Substitutions in a minibinder against a yeast ADP-ribose phosphatase

A phenylalanine in a surface loop lies at the centre of the site considered here, on the ADP-ribose 1''-phosphate phosphatase of Scheffersomyces stipitis. A helical minibinder of 66 residues is modelled across its ring. All structures and changes in binding reported here are predictions, not measurements.

Target sequence: MIRYIKGDLLGHLPPSKSSVAVFAHACNCQGVWGGGIAAVLRVKFPSTYPLYSGHCQEKGCDPHRLLGTSVVVPSQASDPGNIAGYPPKYIACLFTSDFAQTQEEIVAYTDSAIEALVDQLKELQKTTAIETGQSGKIVVNMPKINAGIFAVPWEKTEAVLKKYDVEFNVYVI

Starting binder: MEELKKILKILDDMEETVEELDDVVEEYIENNEKLSDEEHKVVMSTQYLIIQHYKAQELVEKILSR

Folding the sequences together gives this model.
């Protein structure tokens, strides 16, 4: 299920103050959050950037190995993007392109990355009170991923998201 | 050490132009709902160059701060 919410992703509040929000965004494999929503997340969740960057820049590993995968990194209470009274958010890095992929390849990697994310969140849910919707499904909060820097028309990504048994909150300005 | 400072100076001098290019490409994407395969490749290649510039700055600054 996809819900379109007008507003700033960073202002998202789960219905319960005990629930842990997951924020997802599309990432490059170079380990740099240089523009778009990624630059904002770097400023608001600075503790997460070394984890993402270190994952991408692991010595002896080809960065392209990350395409179609995801990593879920915890933020810290001291990060300015976290809201008092709520648990620190998790940032989900979806590796959908490294700037060499066609729109069709980006869509295919998005499918794989979302599948990997869903599996990771189900496992995390065993020990963490991840945000759930009214249907009891895991909630993922995101912008229109791939529609910015990677220049993929949103309807192609939307079609991928519809296949998953997850509630997606897509924030639009 | 001296060569790394020269490299950092080059990267810093590029920064304003790189930021302008980033803005131009972003606006181009916003104003063009559909891109041909060739146009998409140009946009993606440009974004790659922008990211490599920032990556190089971070690395050189890290080395010089040691």
């Amino acid at each position: 299920m996809i819900r379109y919410i007008k507003g700033d992703l960073l202002g998202h509040l789960p219905p319960s103050k005990s629930s842990v929000a997951v924020f997802a965004h599309a990432c490059n494999c170079q380990g740099v959050w240089g523009g778009g929503i990624a630059a904002v997340l770097r400023v608001k969740f600075p503790s997460t950037y070394p984890l993402y960057s270190g994952h991408c820049q692991e010595k002896g590993c080809d960065p392209h190995r990350l395409l179609g995968t995801s990593v879920v990194v915890p933020s810290q209470a001291s990060d300015p993007g976290n809201i008092a009274g709520y648990p620190p958010k998790y940032i989900a890095c979806l590796f959908t392109s490294d700037f060499a992929q066609t729109q069709e390849e980006i869509v295919a990697y998005t499918d794989s990355a979302i599948e990997a994310l869903v599996d990771q969140l189900k496992e995390l849910q065993k020990t963490t009170a991840i945000e759930t919707g009214q249907s009891g499904k895991i909630v993922v909060n995101m912008p229109k991923i791939n529609a910015g820097i990677f220049a993929v028309p949103w309807e192609k990504t939307e079609a991928v998201l519809k296949k998953y048994d997850v509630e997606f909150n897509v924030y639009v300005i | 050490m001296e060569e790394l400072k020269k490299i950092l100076k080059i990267l810093d001098d590029m920064e304003e132009t790189v930021e302008e290019l980033d803005d131009v490409v972003e606006e181009y994407i916003e104003n063009n709902e559909k891109l041909s395969d060739e146009e998409h490749k140009v946009v993606m290649s440009t974004q790659y160059l922008i990211i490599q510039h920032y990556k190089a700055q971070e690395l050189v600054e890290k080395i010089l701060s040691r």

This phenylalanine, target Phe99, meets Met44, Gln47, Tyr48 and Ile51 of the binder's second helix. Toward one end of that helix, His40 hydrogen-bonds to the backbone of target Phe150. Toward the other, Gln52 and Lys55 bond to target Gln30, and Glu58 pairs with target Arg42. Each round alters the best design so far, called the parent.

1. The H40R/I51N mutant should bind the target less avidly than the parent. Binder His40 had rested against target Thr102, Gln103 and Ala151, and binder Ile51 against target Gln30, Val32 and Phe99. The mutant cannot be placed reliably, so the longer arginine, the polar asparagine or both may be responsible.

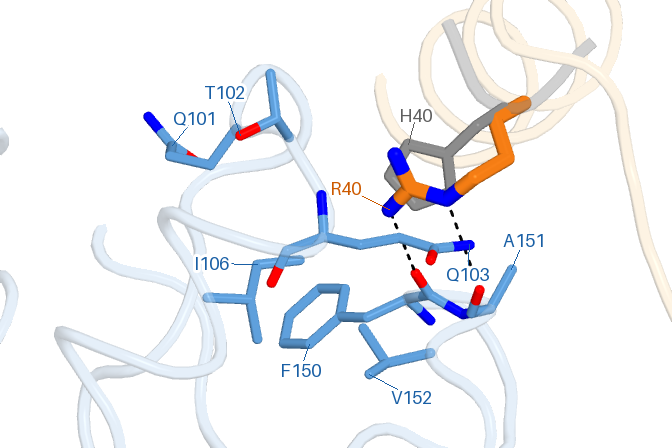
H40R beside target Thr102, Gln103, Phe150 and Ala151, with the old side chain gray, the new one orange and target residues blue. In every panel, a dashed line is a polar contact in that particular model; the text counts only contacts that most of the models share.

2. For Y48W with Y54D, the prediction is that binding deteriorates. Tryptophan keeps the contact with target Phe99, but aspartate gives up a marginal one with target Val32. Binder Ile51 also parts from target Gln30 and Val32, and the salt bridge to target Arg42 opens, losses that may outweigh a new backbone hydrogen bond from binder Gln47.

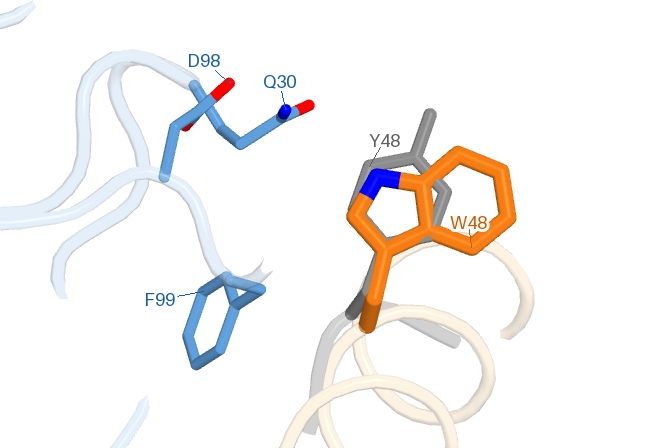
Y48W with target Gln30, Asp98 and Phe99.

3. With Q52Y and K55W, the computed affinity for the target falls. Tyrosine preserves a hydrogen bond to target Gln30, whereas tryptophan lies against target Val32 without replacing the lysine's bond to Gln30. Binder Glu58 also loses its bond to target Tyr49, so weaker polar anchoring is a plausible cause.

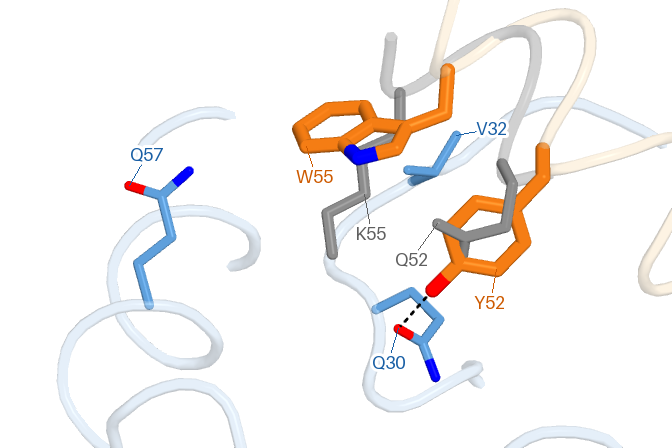
Q52Y and K55W near target Gln30, Val32 and Gln57.

4. The L35Q/H40S mutant is expected to bind less avidly than the parent, and its position on the target is uncertain. Binder Leu35, in a loop, had only grazed target Gln103 and Ala151. The likelier cause is serine, which is probably too short to reproduce the histidine's packing and backbone bond.

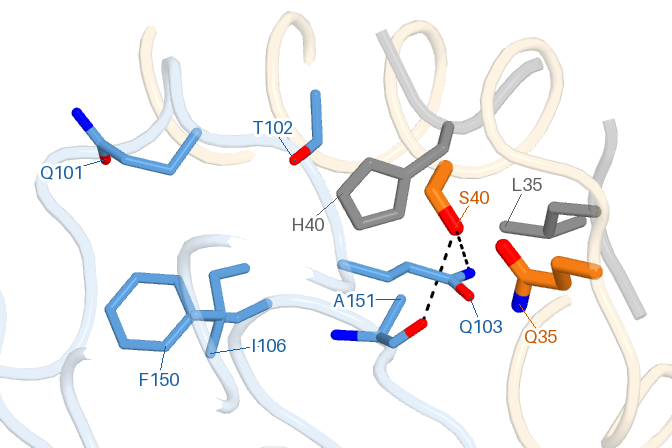
L35Q and H40S near target Gln103, Phe150 and Ala151.

5. For L49A with I51T, predicted binding improves, and this design becomes the parent. Binder position 49 makes no lasting target contact with either side chain, while threonine retains the isoleucine's contacts. Binder Gln47 and Lys55 gain hydrogen bonds to the backbones of target Ile149 and Gln30, respectively, although binder Gln52 loses its bond. The smaller, more polar threonine may let the helix settle better, but the alanine could also contribute.

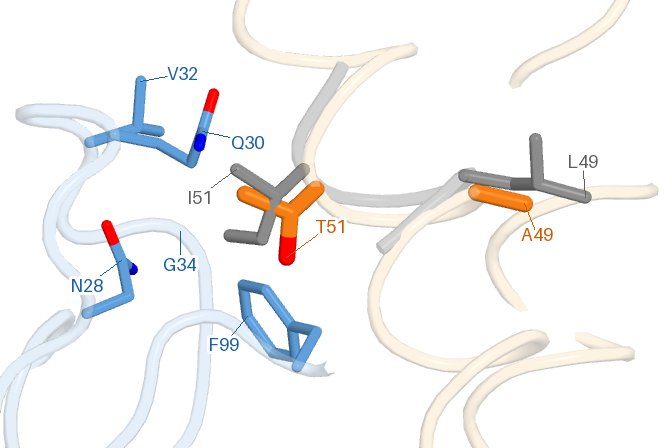
L49A and I51T with target Gln30, Val32 and Phe99.

6. With D12N and D37K, modelled affinity stays about where it was. Binder position 12, on the first helix, is outside the interface. Lysine at 37 removes a negative charge near target Glu104 but forms no steady contact, which suggests that the original repulsion costs little.

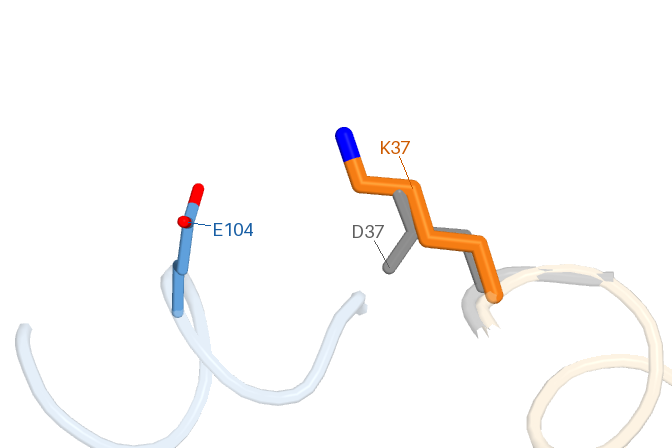
D37K and target Glu104.

7. The D13E/V24I mutant should bind much as the parent does. Both substitutions are conservative and lie on the first helix, without stable target contacts. Binder Lys55 adds packing against target Gln30, to no evident benefit.

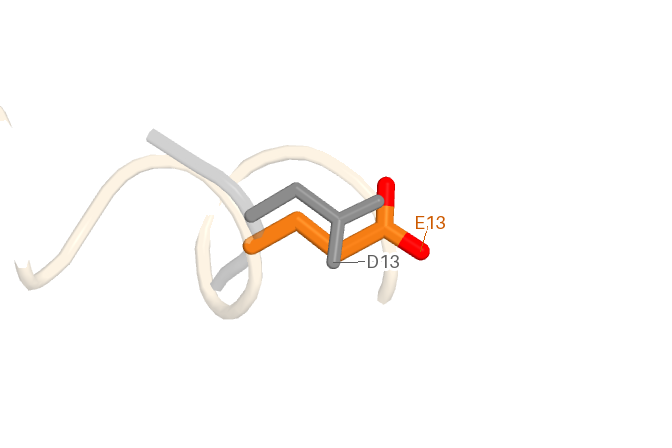
D13E, with no target residue near enough to draw.

8. For D37H with Y48M, computed binding holds steady. Histidine only brushes target Glu104, and methionine covers target Gln30 and Phe99 as tyrosine did, so an aromatic ring seems dispensable at binder position 48. Binder Gln52 regains its bond to target Gln30, while binder Thr51 leaves target Val32.

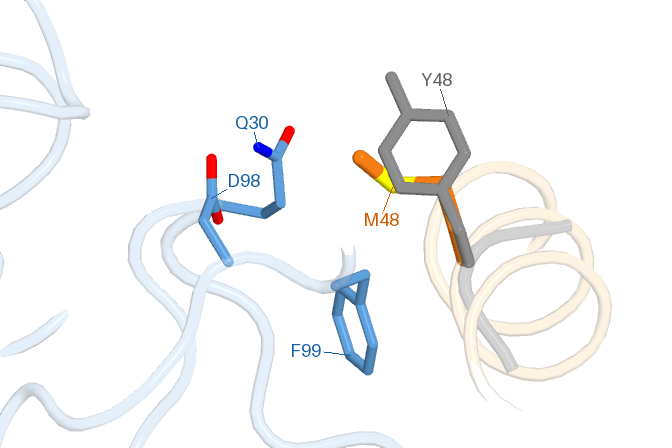
Y48M beside target Gln30, Asp98 and Phe99.

9. With I29L and M44Y, predicted affinity falls sharply, and no dependable bound arrangement emerges. In the parent, Ile29 of the first helix touches target Ala151, and Met44 lies against target Phe99 and Phe150. A rigid tyrosine may not fit where flexible methionine does, although this round cannot separate the two substitutions.

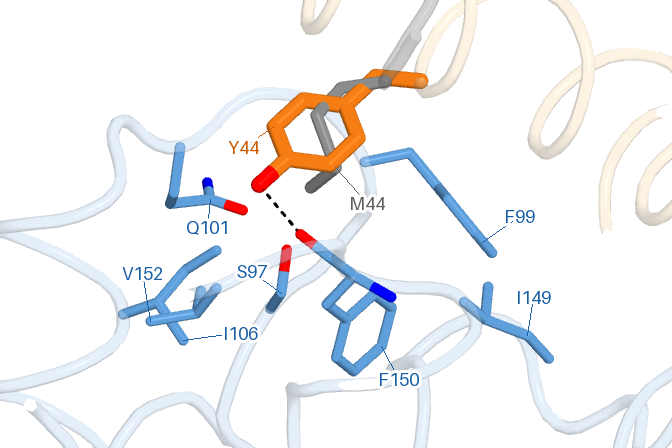
M44Y among target Phe99, Ile106, Ile149 and Phe150.

10. The Y48V/T51I mutant is expected to bind far less avidly than the parent. Both replaced residues had contacted target Gln30 and Phe99, and the mutant finds no reliable placement. Since the starting binder accommodates Ile51, the short, branched valine or the combination may explain the size of the loss.

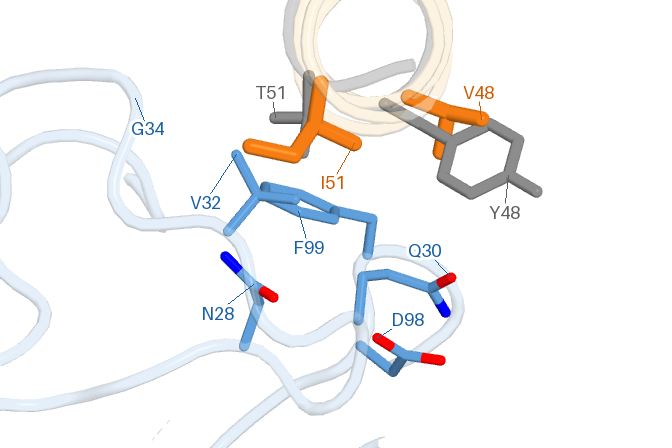
Y48V and T51I near target Gln30, Val32 and Phe99.

11. For M44Y with Q52L, modelled binding deteriorates greatly, leaving the complex poorly defined. Binder Gln52 had scarcely reached target Gln30. The tyrosine is shared with round 9, which strengthens the inference that it crowds the space beside target Phe99 and Phe150.

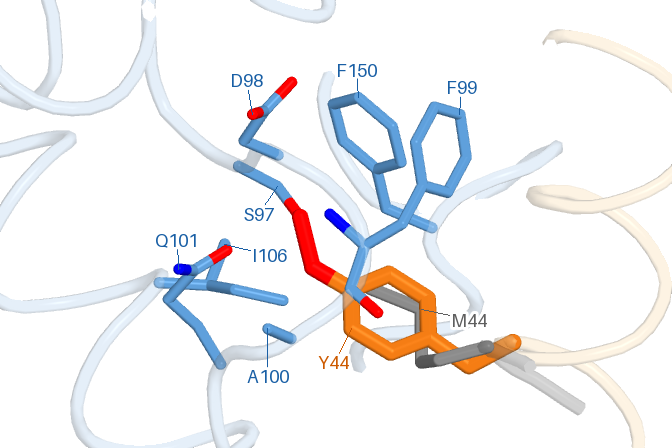
M44Y with target Ser97, Phe99, Ile106 and Phe150.

12. With Q47N and Y48K, expected affinity is essentially unchanged. The shorter amide keeps both the packing on target Phe99 and Ile149 and the backbone bond to the latter. Lysine still meets Phe99, presumably through its methylene groups, but leaves target Gln30, to which binder Gln52 bonds again.

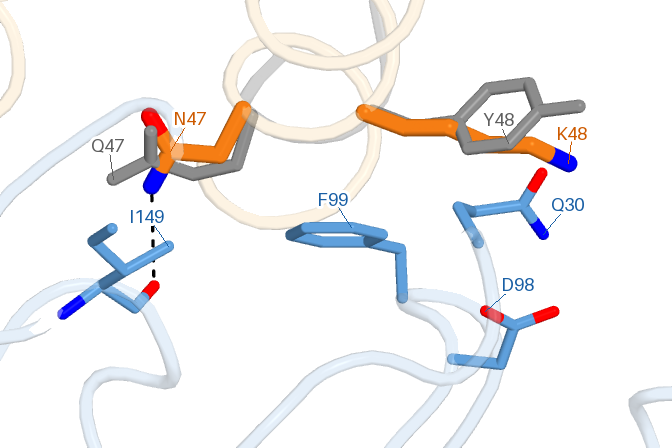
Q47N and Y48K beside target Gln30, Phe99 and Ile149.

13. The H40M/Y54V mutant should bind less avidly than the parent. Of the histidine's contacts, methionine retains only target Gln103, and its side chain cannot donate a hydrogen bond to the backbone of target Phe150. Binder Gln47 switches from target Ile149 to the Gly148 and Phe150 backbones, and valine meets target Val32 instead of Gly34. Losing the histidine is the more plausible cause.

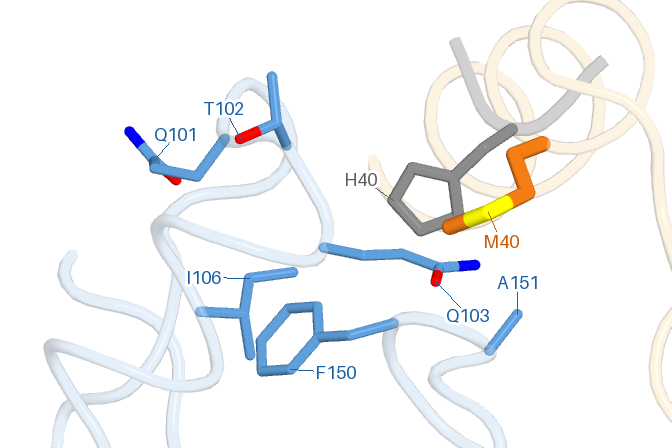
H40M near target Thr102, Gln103, Phe150 and Ala151.

14. For Y48S with T51L, the prediction is that binding weakens. Serine keeps only target Phe99, while leucine extends its position's contacts to target Asn28. Binder Lys55 loses its bond to the target Gln30 backbone and binder His40 leaves target Thr102, as though the larger leucine displaces the helix.

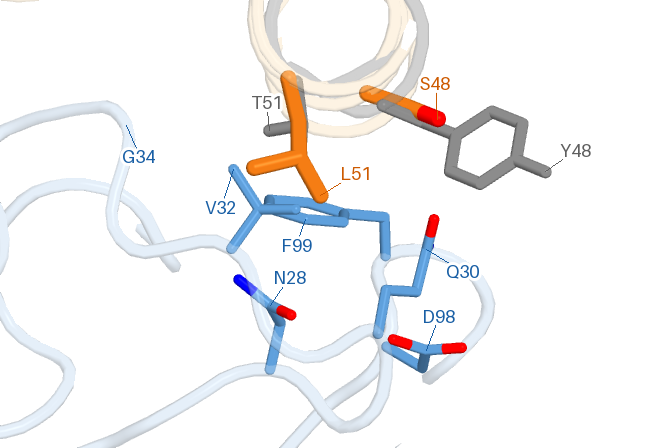
Y48S and T51L with target Asn28, Gln30, Val32 and Phe99.

15. With Q47M and Y54Q, computed affinity falls. Methionine preserves the packing on target Phe99 and Ile149 but lacks the amide that bonded to the Ile149 backbone, a likely cost. Binder residue 54 also shifts from target Gly34 to Val32, and binder Glu33 approaches the like charge of target Glu155.

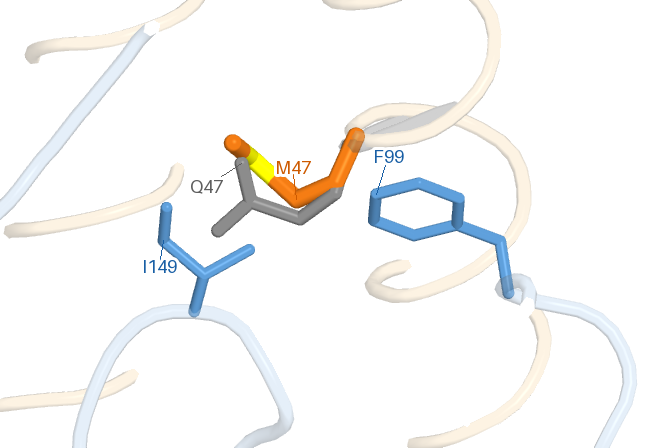
Q47M against target Phe99 and Ile149.

16. The T46A/Q52L mutant is predicted to bind slightly more avidly, and it becomes the parent. Binder position 46 has no persistent target contact before or after, and leucine only skims target Gln30, as glutamine did. The contacts do not explain this small gain.

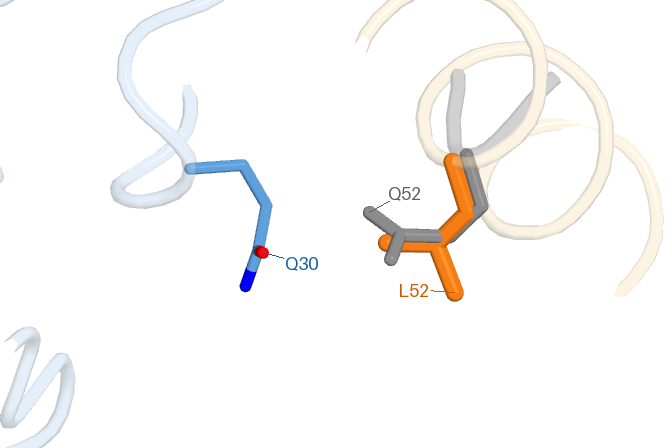
Q52L and target Gln30.

17. For M44L with Y54G, modelled binding holds steady. Leucine maintains the packing on target Phe99 and Phe150, so another aliphatic side chain appears acceptable there. Glycine removes a ring that only grazed target Val32 and Gly34, while binder Gln47 trades its bond to target Ile149 for the Gly148 and Phe150 backbones.

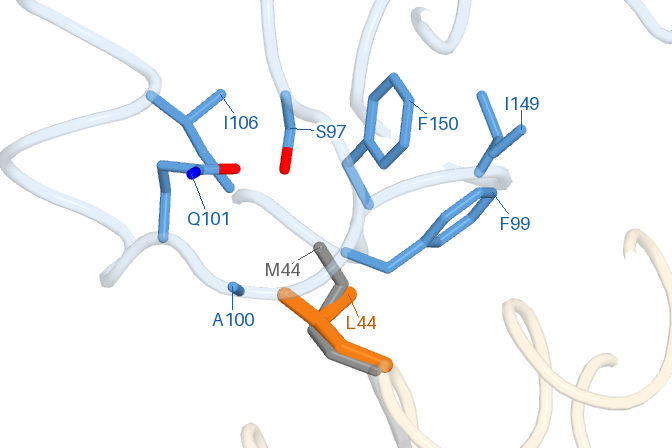
M44L among target Phe99, Ile106, Ile149 and Phe150.

18. With D23S and Y48K, predicted affinity rises slightly, and both are carried forward. Binder position 23, on the first helix, stays clear of the target. Lysine keeps target Phe99 but releases Gln30, against which binder Leu52 now packs. That rearrangement may help, though the pair containing Y48K in round 12 is neutral.

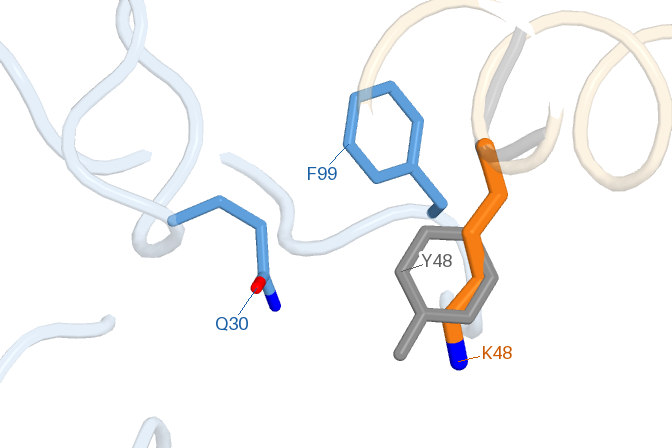
Y48K beside target Gln30 and Phe99.

19. The K48Y/E58D mutant should bind less avidly than the parent. Aspartate keeps the salt bridge to target Arg42 and the hydrogen bond to target Tyr49 but, being one methylene shorter, no longer packs against that tyrosine. Binder Tyr48 recovers target Gln30 as binder Leu52 loses it. Either change may account for the decline, which added packing on target Val32 does not offset.

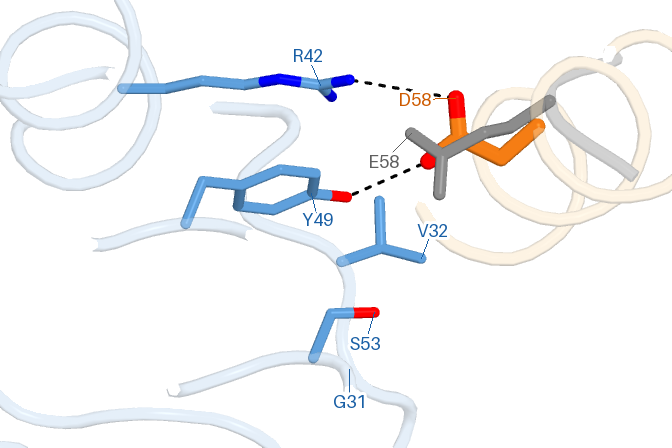
E58D near target Val32, Arg42 and Tyr49.

The best design overall is that of round 18, which carries D23S, T46A, Y48K, L49A, I51T and Q52L. It is predicted to bind far better than the starting binder, and its interface is modelled with moderate confidence.

Final binder: MEELKKILKILDDMEETVEELDSVVEEYIENNEKLSDEEHKVVMSAQKAITLHYKAQELVEKILSR

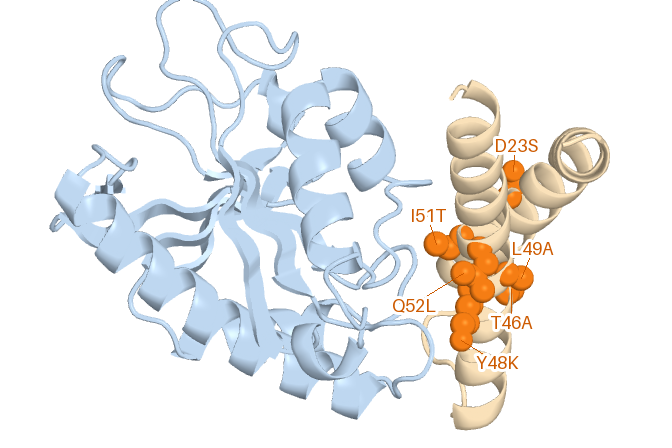
The final complex, with the target pale blue, the binder pale orange and side chains that differ from the start as orange spheres.

Because all substitutions come in pairs, preferences at single positions remain inferences. The predictions favor a helix that packs around target Phe99 and hydrogen-bonds to the neighbouring loop backbones. On the binder, this means histidine at 40 to reach target Phe150, methionine or leucine at 44 against the two phenylalanines, an amide at 47 for the backbone around target Ile149, and a small threonine at 51. Further along, they favor lysine at 55 for target Gln30 and glutamate at 58 for target Arg42 and Tyr49. Binder position 48 accepts lysine, methionine or tyrosine, and position 52 glutamine or leucine.

The predictions weigh most heavily against tyrosine at binder position 44 and against valine at 48 combined with isoleucine at 51. They also disfavor designs that replace binder His40, remove the amide at 47, enlarge residue 51, place tryptophan at 55 or shorten the acid at 58.